# Minibinder variants against a C1q domain-containing protein

The target was a C1q domain-containing protein from Bacillaceae.

Target sequence: MDYPCPQTQCFPIPEPIFLPQSAFRAVNNSFEQRVTANLPLSPVQFPDVEFDLNNEYNPVTSTFIPKQNGIYSLIASVNFGPDIISNYRVLIIIQVNGVTTVGDNDFFGDIPIGDATSVSAILPLASGDEVNVAVISSTDGVLFVNPAAIHFQAAIFPFTGITSSMTNNASRSNSFSSQKF

Starting binder: RKQYSLAEAAELAQKFLRRMARRRGEDPDAPLPEDDLFDAITAVLFPDQVERFSFSIDDLEAFLAEQ

Predicted structure:
Amino acid sequence: MDYPCPQTQCFPIPEPIFLPQSAFRAVNNSFEQRVTANLPLSPVQFPDVEFDLNNEYNPVTSTFIPKQNGIYSLIASVNFGPDIISNYRVLIIIQVNGVTTVGDNDFFGDIPIGDATSVSAILPLASGDEVNVAVISSTDGVLFVNPAAIHFQAAIFPFTGITSSMTNNASRSNSFSSQKF
Amino acid sequence: RKQYSLAEAAELAQKFLRRMARRRGEDPDAPLPEDDLFDAITAVLFPDQVERFSFSIDDLEAFLAEQ
């Protein structure tokens, strides 16, 4: 439904900003992944791509590599079950260039069906950063096949370009995208 | 302080707990309790822990400062 523009009150409608789309979601609907007690599983594999708007996720390496600087929402989740019903802990981590950034959750209980452990963060990322997921458990077990609880995903927030130049003194370019504002 | 990868933290946590066992006169080559190892790894990865562990945070930070 178009709105009429009365002659006495016409404002130019601001031109929309067209930034490159950046979002992906990958899941595991393919195979279980073995976890050995206190031995890192890195990277956790998410081989099944549901969507990847800017070709930034490599399912072979299970690594998200953004093509542009920005602020990203990142979400990761795994579903772990112990081999032996016991109390245990699981830590899920989002890694950027091999550095741990955020982790979540301990679980204590002898639950045979396992648990889902998730982590989310809003992080600044630079073009070419390598982002992946790691897991460690205090007991032997497996990451199940469960797309609802096994996913790795991200989306970029809209970026006006002002803040990126303030934090990167080594940048060759002070270019915000050429989008109009 | 320095941020570690998960692999680095796992290695450092083992070295730390074995050093603490040696200081207590225990066998440093005995299997490490799995919960203690997990807790030490977590403490290496995420500084400023306020939890009470089976080991001293001050001892861990001193150990890490030597590395």

All structures and changes in binding described here were computed, not measured.

## Trial 1: F38H

The binder's F38, in helix 2, lay against target residues R89, V90, L91, I136, S137 and S138. With histidine there, the modelled interface improved greatly, and this variant became the current lead. H38 kept that packing, hydrogen-bonded to the target's I136 backbone, and used its own backbone to bond to target N38. Histidine probably suited this partly polar patch by combining a flat ring with hydrogen-bonding nitrogens.

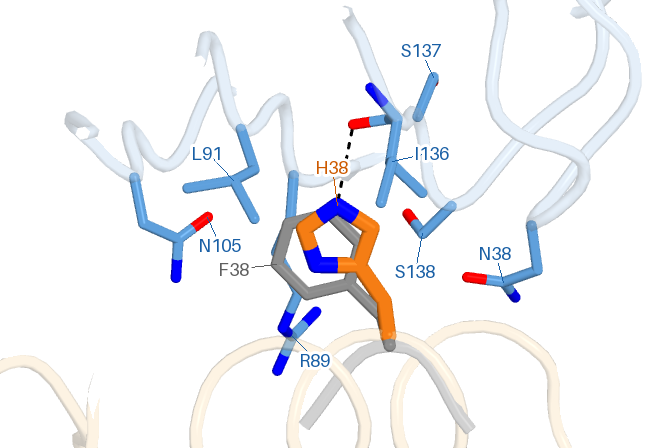
F38H, with the old side chain gray, the new one orange and target residues, including R89, I136 and S138, blue. In every panel, a dashed line is a polar contact in that particular model; the discussion ignores those that don't recur across predictions.

## Trial 2: H38D

Aspartate replaced the binder's H38, which contacted the target strands carrying R89 and I136. The modelled interaction became far weaker, so histidine stayed. The variant could not be placed reliably on the target. A short, charged side chain may have been costly to bury beside the target's L91 and I136.

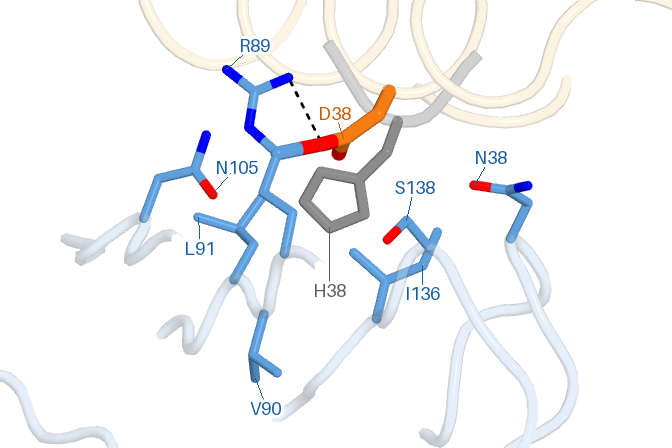
H38D beside target residues R89, L91 and I136.

## Trial 3: Q49E

Q49, in a binder loop, only grazed the target's G103. Glutamate left the modelled interface essentially unchanged and was not kept. E49 just brushed target N105, suggesting that the position was too loosely engaged for the added charge to matter.

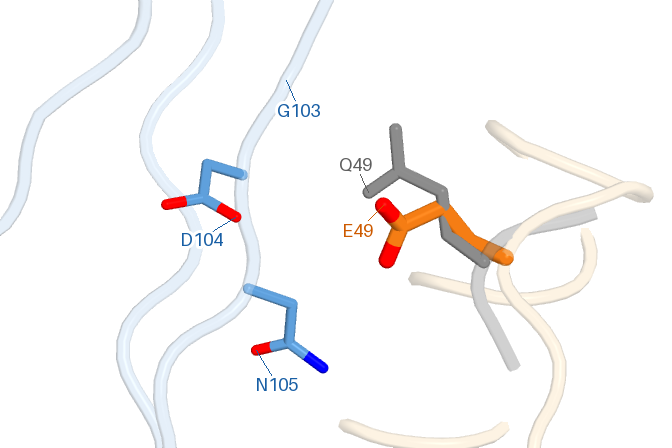
Q49E near target residues G103, D104 and N105.

## Trial 4: F46Q

The binder's loop residue F46 rested on target L91, I93, T100, V102 and G103. On replacement with glutamine, the modelled interface deteriorated sharply, and the current lead stood. No dependable bound arrangement emerged. This largely nonpolar strand surface probably needed the broad hydrophobic cover that a ring provides and a polar amide does not.

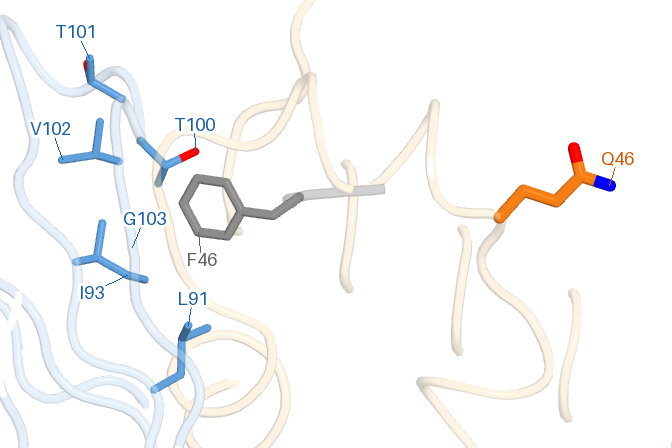
F46Q, laid onto the earlier design's pose, with target residues L91, I93, V102 and G103.

## Trial 5: H38M

Methionine took the place of the binder's H38, which packed across the target's strands and bonded to its I136 backbone. The modelled interaction got weaker, and the replacement was dropped. M38 still reached target R89, I136 and S138, but lost V90, L91, S137 and histidine's hydrogen bonds. A flexible, nonpolar chain apparently matched the patch less fully.

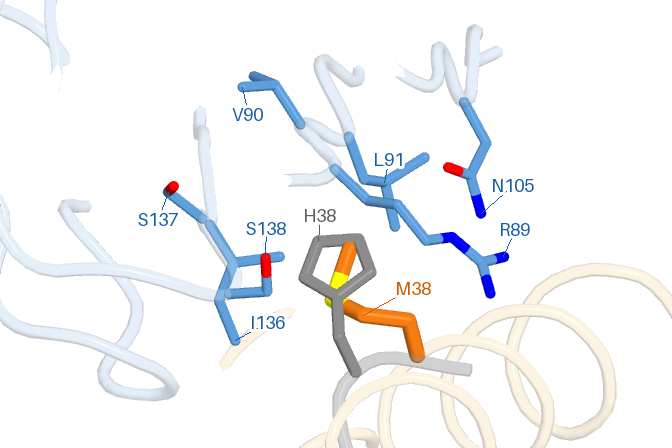
H38M among target residues R89, I136 and S138.

## Trial 6: H38S

The binder's H38, spanning the target from L91 to S138, was next changed to serine. A large deterioration of the modelled interface followed, leaving the current lead in place. S38 touched only target S138, and the binder's D35 stopped packing against target R89. Serine was probably too small to bridge the strands, despite its ability to hydrogen-bond.

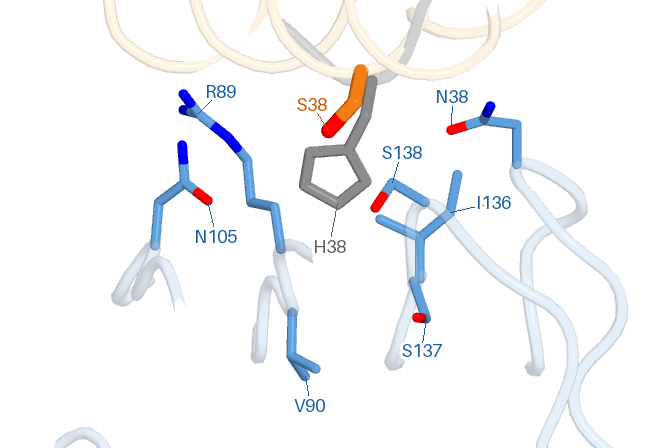
H38S with target residues R89, I136 and S138.

## Trial 7: A10V and E34N

The binder's A10, in helix 1, had no lasting target contact, while E34, in helix 2, touched target A37 and hydrogen-bonded to N38. With valine and asparagine introduced together, the modelled interface improved, and both entered the current lead. V10 reached target P40, whereas N34 kept only its backbone bond to N38. The binder's H38 lost its own bond to that target residue. Added hydrophobic contact with the proline could explain the gain, but neither replacement was tested alone.

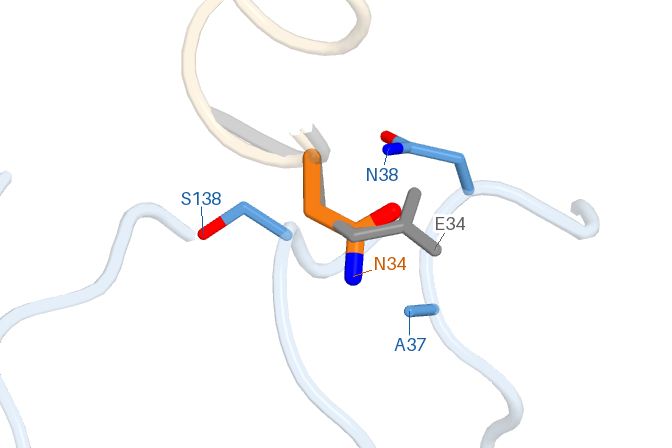
E34N beside target residues A37, N38 and S138.

## Trial 8: L6F

L6, in the binder's first helix, sat against target P40 and T100. Phenylalanine made the modelled interaction weaker, so leucine remained. F6 additionally reached target I93, Q95, A134 and I136, but the binder's Y4 lost its backbone hydrogen bond to T100. The bulkier ring may have displaced the neighbouring binder loop, at a cost that wider packing did not repay.

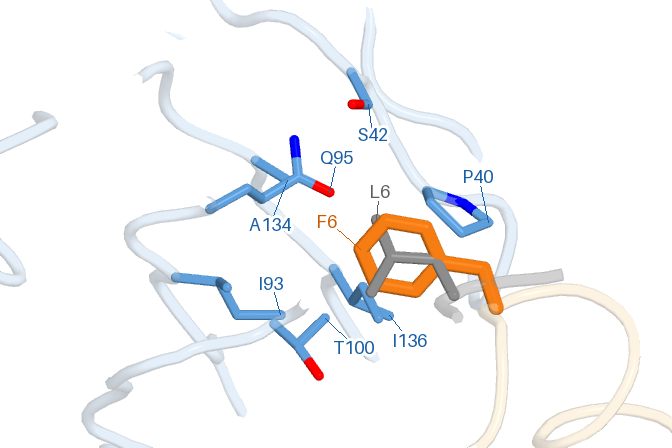
L6F among target residues P40, I93, Q95, T100 and I136.

## Trial 9: H38T

Threonine replaced the binder's H38, which at this stage touched target R89, L91, I136, S137 and S138 and bonded to the I136 backbone. The modelled interface deteriorated, and histidine was retained. T38 hydrogen-bonded to target N38 and kept R89 and S138, but no longer reached L91, I136 or S137. New bonds to the target's loop apparently could not make up for reduced coverage of its strands.

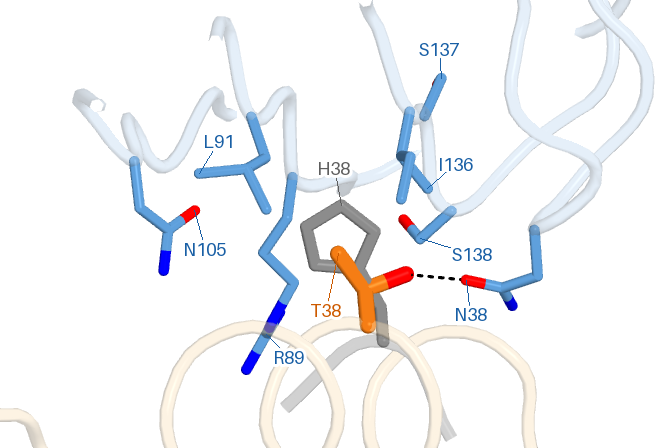
H38T with target residues N38, R89, I136 and S138.

## Trial 10: I41T

The binder's I41, in helix 2, leaned on target N38. When it became threonine, the modelled interaction got stronger, and the replacement was carried forward. T41 had no persistent target contact. Elsewhere, binder Y4 gained a backbone-to-backbone bond with target T100, binder L6 met target I93, and binder N34 added a bond to target N38. Meanwhile, H38 lost its bond to the target's I136, and F46 its contact with the target's T100. Removing a hydrophobic group beside a polar loop may have let the binder settle differently.

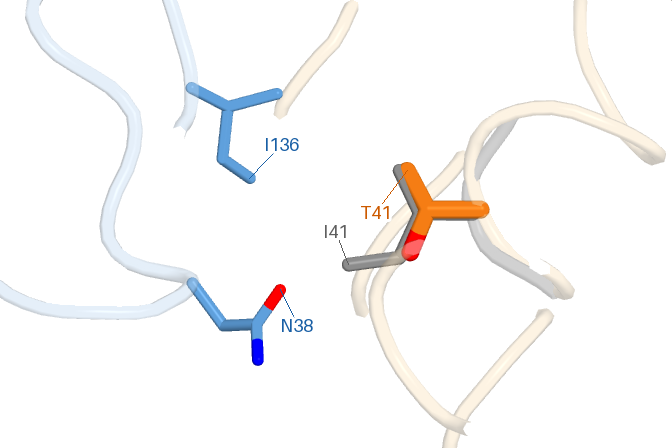
I41T near target residues N38 and I136.

## Trial 11: L45V

L45, in the binder's second helix, contacted target T100. Shortening it to valine made no appreciable difference to the modelled interface, and the current lead kept leucine. V45 still touched T100, with some rearrangement of nearby contacts, so either aliphatic side chain seemed adequate.

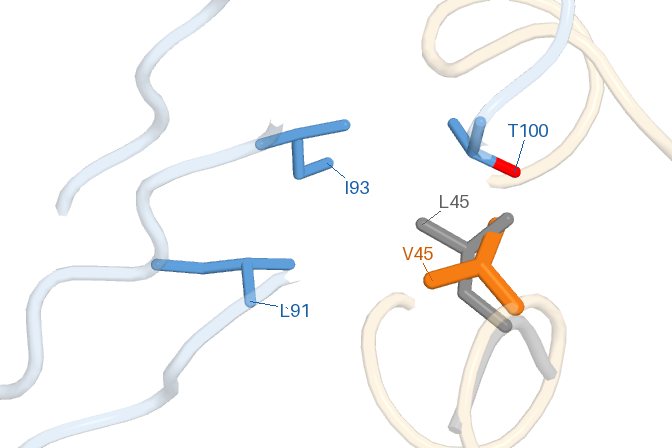
L45V beside target residues L91, I93 and T100.

## Trial 12: F53P

Proline replaced F53, a binder loop residue with no sustained target contact. The modelled interface improved, making this variant the current lead. P53 also stayed clear of the target, while the binder's H38 traded a hydrogen bond with target N105 for one with the I136 backbone. The same exchange had accompanied L45V without benefit, so the contacts did not explain the gain. Proline may have stiffened the loop.

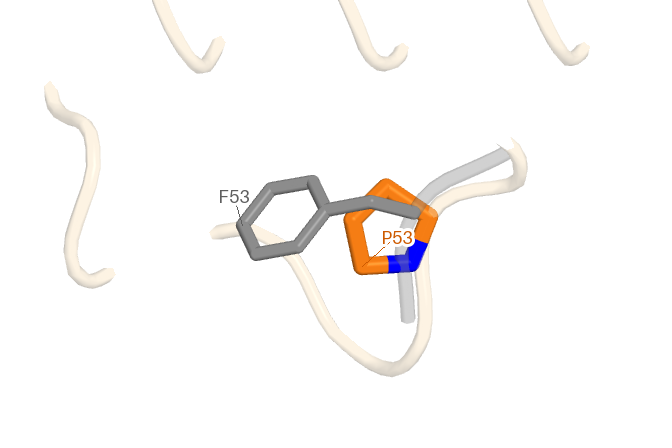
F53P, with no target residue close enough to be drawn.

## Trial 13: A7I

The binder's A7, in helix 1, made only glancing contact with target P40. The modelled interaction was about as strong with isoleucine, which was not adopted. I7 packed more fully against P40, but perhaps added little because the binder's L6 and V10 already covered that proline.

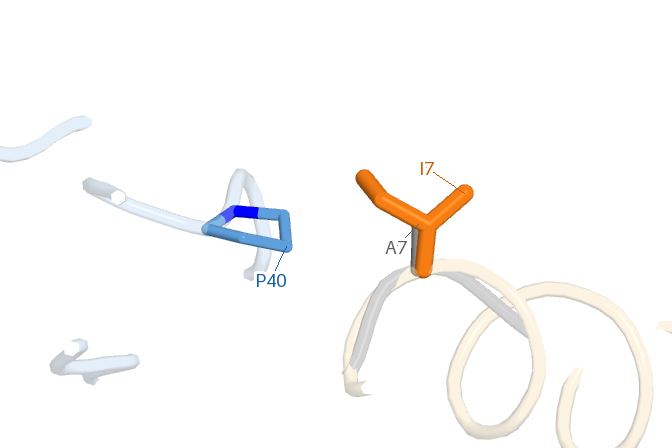
A7I next to target residue P40.

## Trial 14: Q3L

Q3, in the binder's N-terminal loop, lay against target V99. After replacement with leucine, the modelled interface held roughly steady, and glutamine stayed. L3 made the same contact, suggesting that this spot gained little from a more hydrophobic partner.

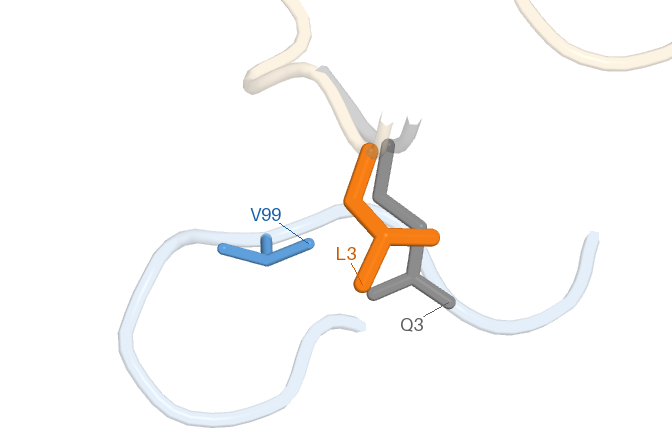
Q3L next to target residue V99.

## Trial 15: N34T and L45D

In the binder's second helix, N34 hydrogen-bonded to target N38, and L45 rested on target T100. Changing them to threonine and aspartate left the modelled interaction much weaker, and neither was kept. The prediction gave no trustworthy placement for the binder. Charge beside the target's hydrophobic strand surface was a plausible cause, as was disturbed bonding to N38, but the paired replacements could not be separated.

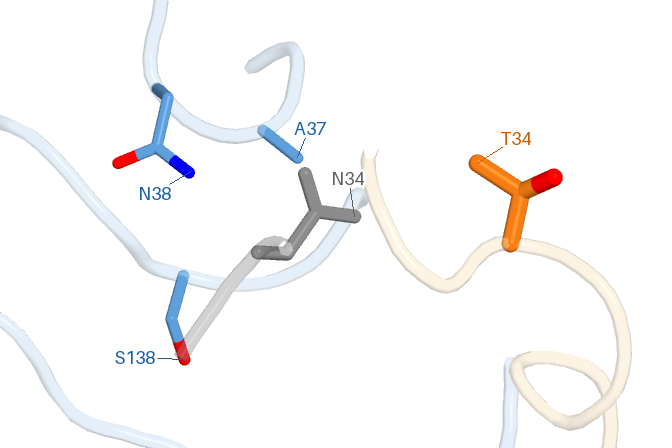
N34T, laid onto the earlier design's pose, with target residues A37, N38 and S138.

## The design with A10V, E34N, F38H, I41T and F53P

The best design overall came from trial 12. Its modelled interface was greatly improved over the start and was predicted with confidence.

Final binder: RKQYSLAEAVELAQKFLRRMARRRGEDPDAPLPNDDLHDATTAVLFPDQVERPSFSIDDLEAFLAEQ

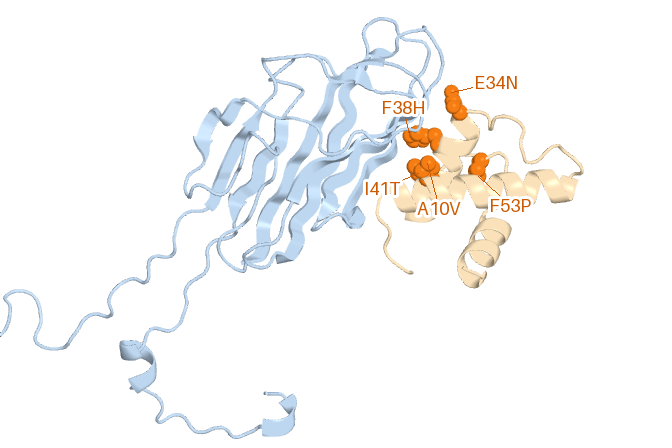
The final complex, with the target pale blue, the binder pale orange and side chains that differ from the start as orange spheres.

The predictions favored a binder that covered the target's strands from positions 38 and 46. At 38, histidine's combination of ring packing and hydrogen bonding seemed the best match: methionine and threonine fell behind it, and phenylalanine, serine and aspartate far behind. At 46, they favored a large hydrophobic side chain over target L91, V102 and G103, although glutamine was the only alternative tried.

Around that core, the best model placed the binder's aliphatic L6 and V10 on target P40, its Y4 backbone against target T100, and its polar N34 against target N38. The binder's D35 and D39 formed salt bridges with target R89, though neither was varied. Threonine at 41 and proline at 53 were favored without steady contacts of their own, while binder positions 3, 7 and 49 tolerated the replacements tried, and 45 accepted leucine or valine. The predictions argued against a short side chain at 38, a polar one at 46, an aromatic ring at 6, and N34T combined with L45D.